Side-chain substitutions in a minibinder against a HIT family protein

The target is a HIT family protein from Bacillales.

Target sequence: MTSCVFCKIVEGSLPSEKIYEDEHVVAFMNIMPVTKGHVLLIPKNHRENIYDMTEEEASNLFAVAPKIANILKEEFNPAGMNLLQNNGSHADQSVFHFHLHFIPRFDETDGYSSNWNPKVEEFTQDRIKEIAVQIRNRFGQE

Starting minibinder: NSPEERARLEAAAIIHLAIALYFGMDFEEAFELMDEEEVEYALEFLEENGLETAEEVIEEAKKRLR

In silico complex, binder last:
């Protein structure tokens, strides 16, 4: 593990405002938040993204996620919350250590928005059915 | 290093520096926490972007977090 910022936060050699920690995961404040209460939850083991996470690590991480989300809800009473996890540079991953964003949402002035452009003409009902078959067949090749 | 690998290393160094500065370290203290390769990328970043202050570095690093 060469130069991982989040590993250094886990070790304590780089400072952070930790808000939760157990044997498997740590959560800390994003210092460049897009909204009030923007939290990051990460595994202690270095896994670059979803493709590297083990089933056990993912389970341990997501067992904690509702607890954090409910604390943020109770403390700040946001209008909603986005949970965001990016995998790969093209999907805006900038730190290559798995991290789950908690982004409480308040109003139109939030520093976060999602931009959706549904491609309904390209992805017809028949095309979606074909893609679903391809995906289902991959599970059958285990 | 491939261009993609170099971009990842540069981003890591910039974010490391920004975190250290955010928590009150000066540049010398921040560099002491970085390995030699990270320092090289951080120095190149500062030079290429004309950055001299903690505030400038932190503001520029925001462009890397997405």
């Amino acid at each position: 593990m060469t130069s991982c910022v989040f590993c250094k936060i886990v070790e304590g050699s780089l400072p952070s405002e930790k808000i939760y920690e157990d044997e498997h995961v740590v959560a800390f404040m994003n210092i460049m938040p897009v909204t009030k209460g923007h939290v990051l939850l990460i595994p202690k083991n270095h896994r670059e993204n979803i493709y590297d996470m083990t089933e056990e690590e993912a389970s341990n991480l997501f067992a904690v996620a509702p607890k954090i989300a409910n604390i943020l809800k109770e403390e700040f009473n946001p209008a909603g919350m986005n949970l965001l996890q990016n995998n790969g540079s093209h999907a805006d991953q900038s730190v290559f250590h798995f991290h789950l964003h908690f982004i409480p949402r308040f109003d139109e002035t939030d520093g976060y928005s999602s931009n959706w452009n549904p491609k309904v003409e390209e992805f017809t009902q028949d095309r979606i059915k074909e893609i679903a078959v391809q995906i289902r067949n991959r599970f059958g090749q285990e | 290093n491939s261009p993609e690998e170099r971009a990842r290393l540069e981003a890591a160094a910039i974010i490391h520096l920004a975190i250290a500065l955010y928590f009150g370290m000066d540049f010398e203290e921040a560099f002491e926490l970085m390995d030699e390769e990270e320092v090289e990328y951080a120095l190149e970043f500062l030079e290429e972007n004309g950055l001299e202050t903690a505030e400038e570095v932190i503001e520029e690093a925001k462009k890397r977090l997405r």

Nothing here rests on measurement: every structure and every effect on binding is a prediction.

1. The thing to know about N1M, H16M, E38D and R64Y is that together they strengthen the predicted interaction. In helix 1, M16 gives up histidine's hydrogen bond to target K8 and its contact with L14, and lies against target S3, V5 and K8. In helix 3, the shorter D38 trades a salt bridge with target K8 for a hydrogen bond to S3. Binder L9 and D38 now meet target T2. Y64 keeps a backbone hydrogen bond to target S94, and the binder's first residue still has no steady partner. The gain may reflect a better fit to the target's N-terminal segment, though no substitution is isolated. This candidate becomes the working design.

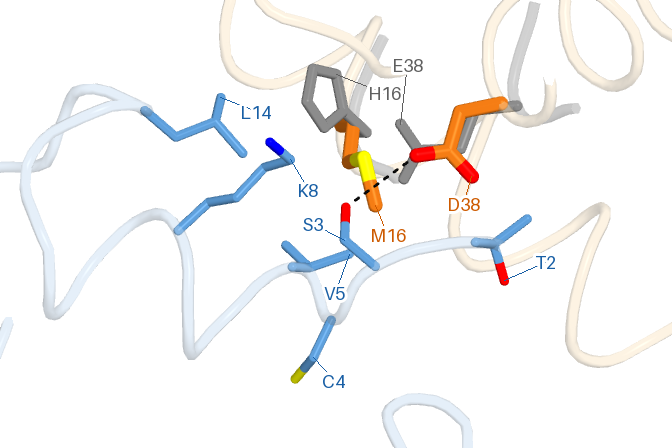
H16M and E38D near target T2, S3, V5 and K8, with old side chains gray, new ones orange and target residues blue. Throughout, dashed lines are the polar contacts of just the one model drawn; a bond that most other predictions lack is treated as absent in the text.

2. The F23A, K62R candidate is assessed next, and its predicted binding is weaker than the working design's. The F23 ring in helix 1 spans target P15, S16, E17 and I31, whereas alanine reaches only P15. Binder I19 also loses target L14. Since R62 in helix 4 still meets target M32, the missing ring is the likelier cause.

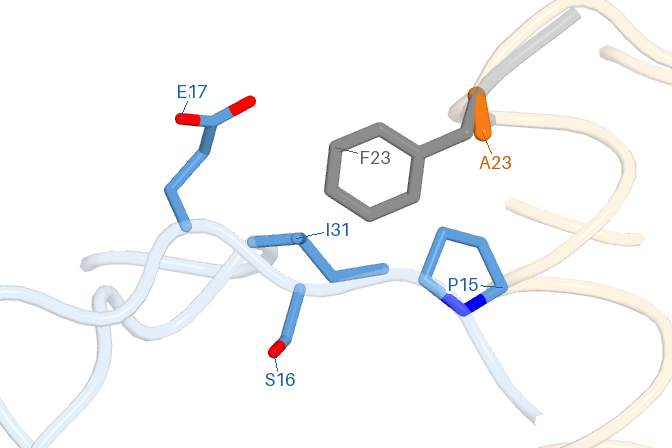
F23A beside target P15, S16, E17 and I31.

3. With A12L and R66Q, the modelled interaction loses strength against the working design. A12 in helix 1 only grazes target S3 and V5, while leucine presses against C4 and V5. At the binder's C-terminus, Q66 retains arginine's contacts with target D92, S94 and H99. The contacts do not explain the loss, though leucine may crowd a tight space.

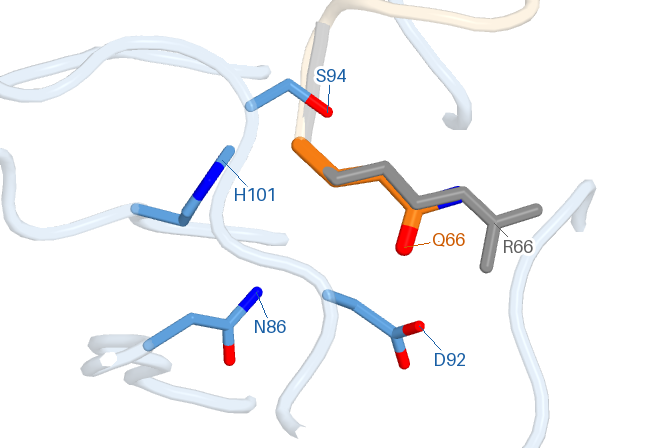
R66Q near target N86, D92, S94 and H101.

4. Together, R8F, A12V, M16Y and E37M greatly weaken the predicted interaction, and no reliable bound arrangement emerges. Phenylalanine cannot form the salt bridge from R8 in helix 1 to target E48, and methionine lacks the carboxylate of E37 in helix 3, which hydrogen-bonds to the backbone of target M1. Added bulk at binder positions 12 and 16 may compound these losses.

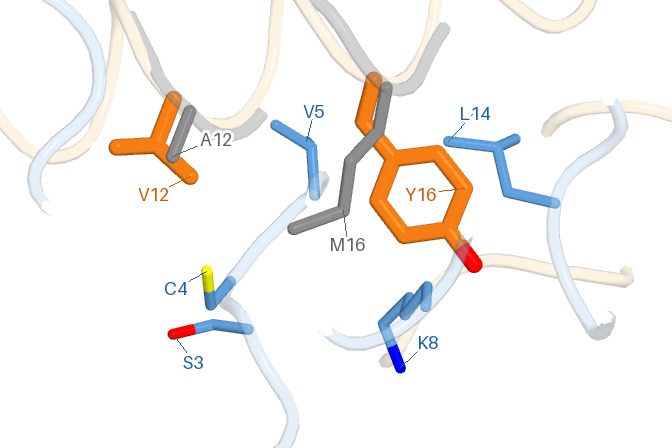
M16Y and A12V beside target S3, V5, K8 and L14.

5. For the L9Q, A11P, A12F, F23K candidate, computed binding is far weaker than the working design's, and its placement on the target is uncertain. Proline may distort helix 1, phenylalanine may not fit near target S3 and V5, and lysine puts a charge where a ring covered target P15 and I31. These possibilities cannot be separated.

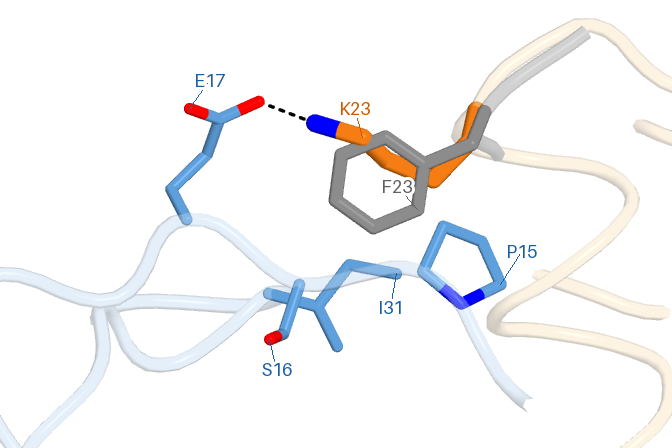
F23K with target P15, S16, E17 and I31.

6. The interaction made by the R8L, F23M candidate is predicted to lose much of its strength. L8 still rests on target F96 but has no charge to pair with E48. M23 keeps target P15 and lets go of S16, E17 and I31. Both new side chains are hydrophobic, which suggests that hydrophobicity alone cannot replace a salt bridge and a broad, flat ring.

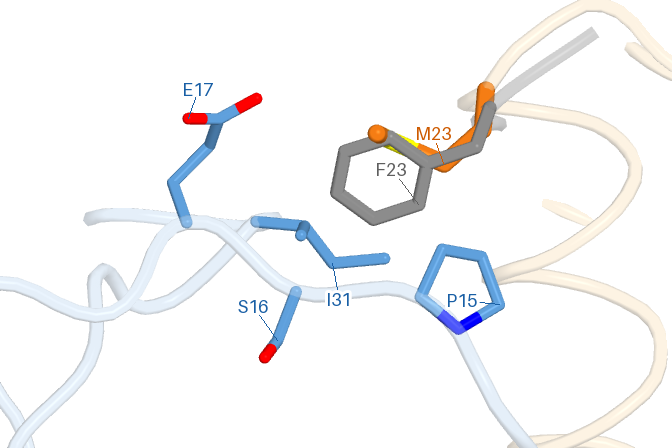
F23M next to target P15, S16, E17 and I31.

7. What to know about L9N, A12V, K62L and Y64L is that they weaken the modelled interaction. N9 loses target T2, and V12 moves into firmer contact with target S3. Binder D35 loses its hydrogen bond to that serine, and R66 its backbone bond to target H99. L62 and L64 preserve the contacts with target M32 and S94, so disturbance around target T2 and S3 is a plausible contributor.

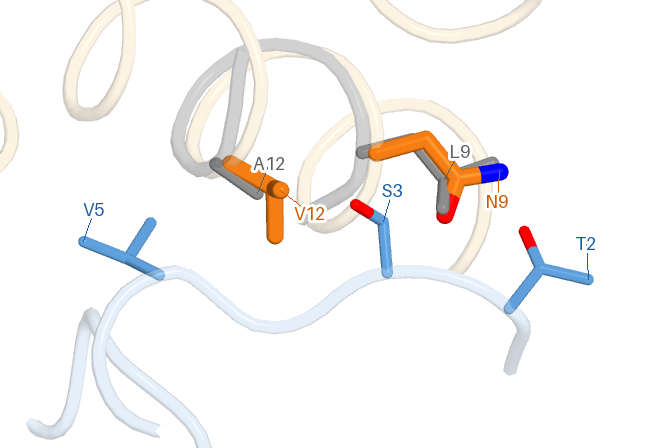
A12V and L9N near target T2, S3 and V5.

8. Here the D35I, E37P candidate is assessed, and its predicted binding is far weaker than the working design's. In the loop before helix 3, D35 hydrogen-bonds to target S3, which isoleucine merely brushes. P37 loses both the hydrogen bond and the packing with target M1. The target's N-terminus offers hydrogen-bond donors, so removing these acidic acceptors is probably costly.

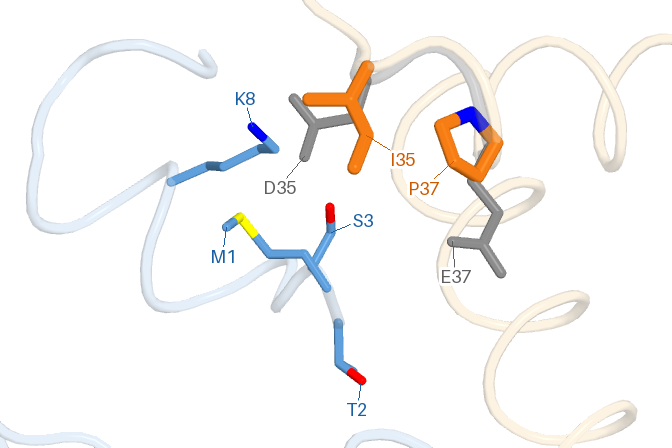
D35I and E37P beside target M1, T2, S3 and K8.

9. With L33Q, A61R, K62M and R66N, the computed interaction loses a great deal of strength. R61 in helix 4 leaves target M32, which alanine touched and M62 still does. N66 gives up target D92 and H99 while bonding to the backbone of S94 and V95. Q33 in helix 2 exchanges a backbone bond to target K8 for contact with S13 and L14. Binder I19 loses target L14 and I31, suggesting that the hydrophobic centre has shifted.

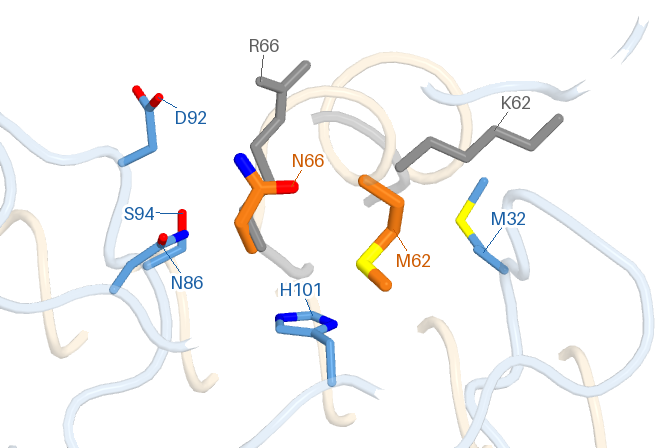
R66N and K62M near target M32, N86, D92 and S94.

10. The pair A18L and A61Y sharply weakens the predicted interaction. Both alanines, in helices 1 and 4, lie near target M32, yet neither larger replacement engages it, and binder K62 loses it too. Binder M16 and D38 also lose their hold on target S3. The extra volume may push the two surfaces apart.

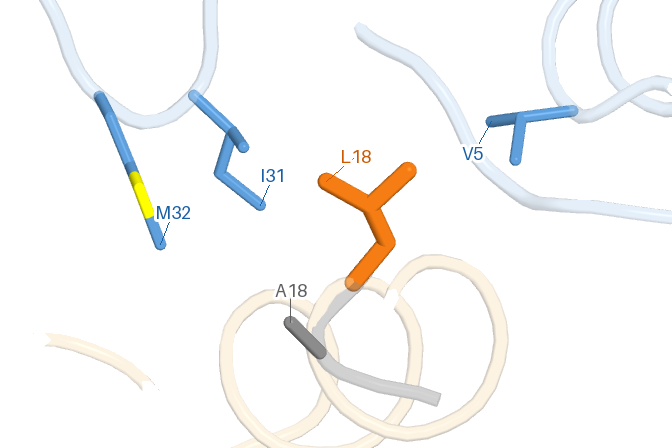
A18L beside target V5, I31 and M32.

11. For the R8K, M16Y, F23R, R66Q candidate, binding is expected to be far weaker than the working design's, and no dependable complex is modelled. Lysine conserves the charge facing target E48, but arginine replaces the ring on target P15 and I31 with a charged group. That fits the earlier losses involving F23, although the other substitutions may contribute.

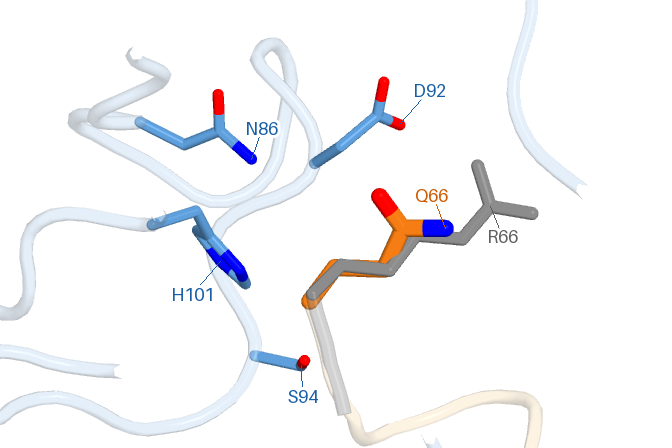
R66Q with target N86, D92, S94 and H101.

12. The interaction made by the M16Q, M25V, Y64R, L65A candidate falls far below the working design's in predicted strength. Two binder loop residues shrink: V25 no longer reaches target P15, and A65 only skims M32. The links from binder L9 and D35 to target T2 and S3 also go. R64 keeps its backbone bond to target S94, and Q16 adds hydrogen bonds to target S3 and K8, but the polar gains apparently cannot repay the losses.

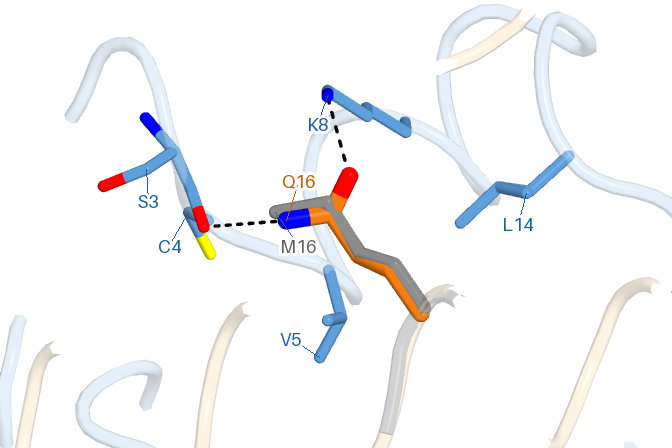
M16Q among target S3, V5, K8 and L14.

13. The thing to know about P3E and R66Q is that they leave the predicted interaction about the same, and neither is carried forward. Position 3 in helix 1 has no lasting target contact either way. Q66 loses target D92 and S94 but keeps the backbone bond to H99. This apparent tolerance suggests that A12L was the main liability in candidate 3.

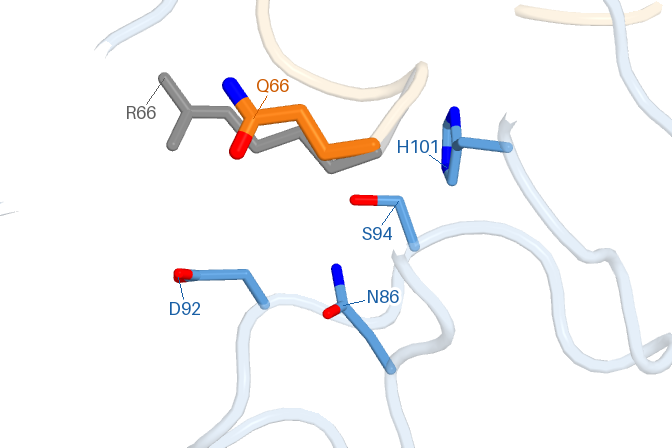
R66Q alongside target N86, D92, S94 and H101.

14. Next comes the A18P, M25D, I58K, R66Q candidate, whose computed binding is far weaker than the working design's. It cannot be placed with confidence, so only the old contacts guide us. Proline may disrupt helix 1 near target I31, while D25 and K58 bring charges to positions that faced the nonpolar target P15 and M32.

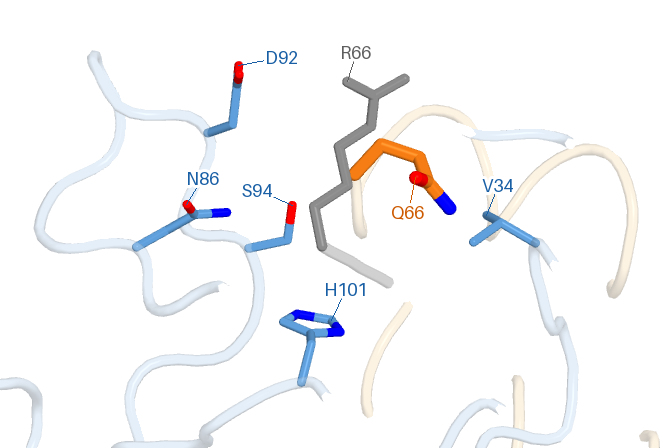
R66Q, laid onto the working design's pose, near target V34, N86, D92, S94 and H101.

15. With R8Y, D35L, Y41L and R66T, the predicted interaction loses much of its strength, and the binding geometry is unresolved. The substitutions remove the charge paired with target E48, the carboxylate bonded to target S3 and the helix 3 ring resting on target T2, and they shorten the side chain beside target D92. Losing several anchors at once is a reasonable explanation.

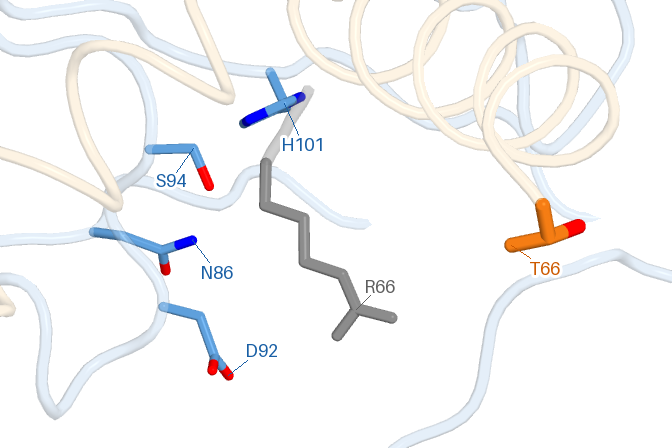
R66T, overlaid on the working design's pose, near target N86, D92, S94 and H101.

16. Together, L9A and L65F strengthen the modelled interaction. A9 in helix 1 gives up target T2. In the C-terminal loop, where leucine met only target M32, F65 covers both I31 and M32. The ring's wider reach over this hydrophobic patch is the likely benefit, though neither substitution is tested alone. This candidate becomes the working design.

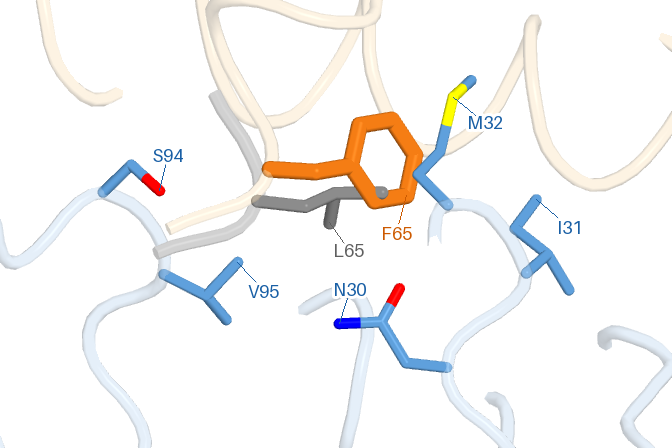
L65F beside target N30, I31, M32, S94 and V95.

17. It is the R8S, R66K candidate that is assessed here, and its predicted binding is weaker than the new working design's. Serine loses the salt bridge to target E48 and scarcely reaches F96. K66 stays against target D92 but lacks the salt bridge that R66 makes there in the working design. Given candidate 13, the loss of R8 probably matters more.

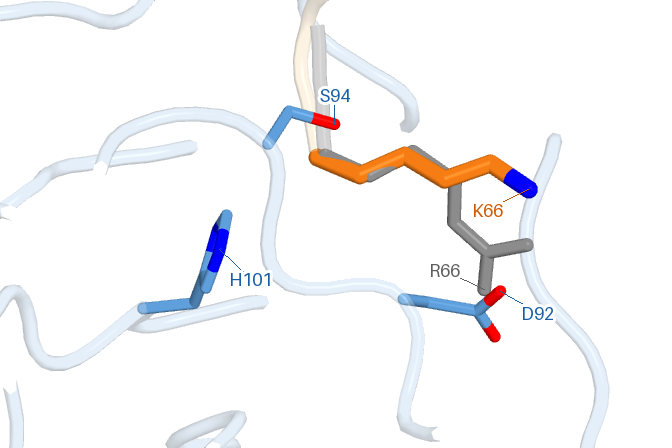
R66K near target D92, S94 and H101.

18. The interaction made by the R8I, I15Y, M16F, D38N candidate drops steeply in computed strength. In helix 1, Y15 extends beyond target V5 to F6, M32 and V95, and F16 adds target L14. However, I8 loses the salt bridge to target E48, and N38 the hydrogen bond to target S3. Binder I58 and F65 lose target M32 and I31, respectively. The new rings may make their contacts by displacing better ones.

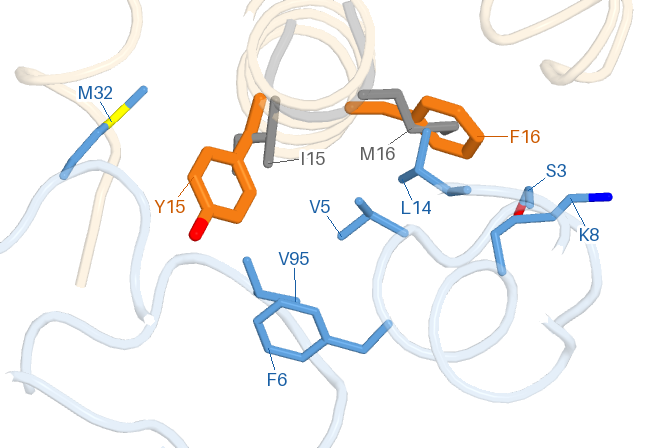
M16F and I15Y among target V5, F6, K8, L14, M32 and V95.

19. The point about L33F and K62L is that they greatly weaken the predicted interaction. F33 in helix 2 settles against target S13, L14 and P15, which leucine touched only lightly, and L62 keeps target M32. Binder E37 loses its hydrogen bond to the backbone of target M1. The ring may nudge the binder out of position, but the contacts do not fully explain so large a drop.

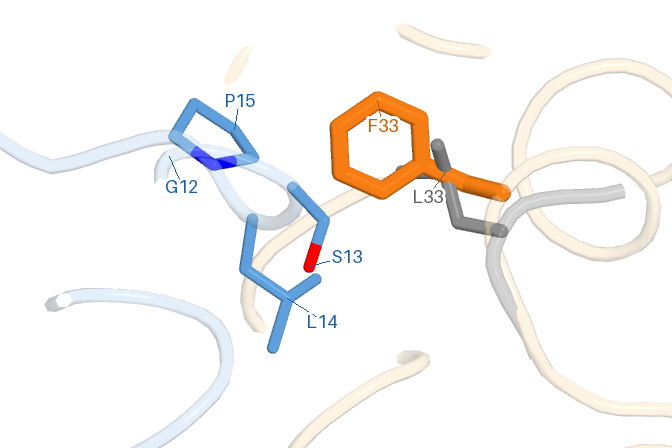
L33F beside target G12, S13, L14 and P15.

The best design is candidate 16, which carries N1M, L9A, H16M, E38D, R64Y and L65F. Its interface is modelled with confidence, and it is predicted to bind far better than the starting design.

Final sequence: MSPEERARAEAAAIIMLAIALYFGMDFEEAFELMDEEDVEYALEFLEENGLETAEEVIEEAKKYFR

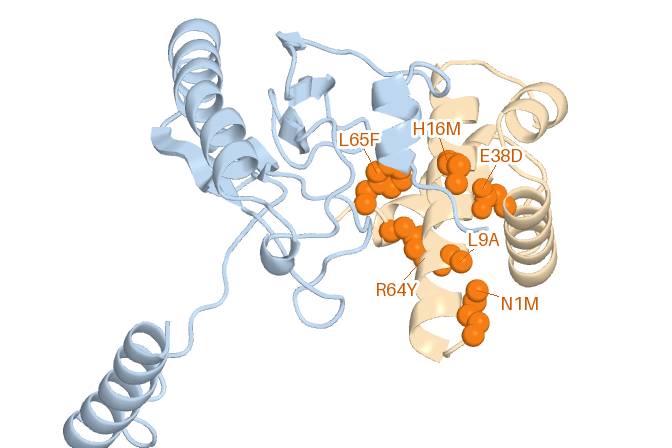
The final complex, with the target pale blue, the binder pale orange and side chains that differ from the start as orange spheres.

Against this target, the predictions favor a hydrophobic centre with polar anchors around it, although each position's role is inferred from combined substitutions. Binder I15 and M16 cover target V5, while I19, Y22, F23 and M25 share the surface around target L14, P15 and I31. Aromatic rings are favored at binder positions 23 and 65, with F65 joining I58 and K62 around target M32. At the edges, the predictions favor arginine at position 8, against target E48 and F96, and acidic residues at 35, 37 and 38, facing the target's N-terminus. Binder positions 64 and 66 hydrogen-bond through the backbone and seem more tolerant.

The predictions disfavor enlarging binder A12, A18 or A61, placing proline in the helices, shrinking or charging the central hydrophobic residues, and removing the polar anchors. Larger rings at binder positions 15, 16 and 33 also appear only in poorer candidates, so added contact seems useful only when the existing anchors stay in place.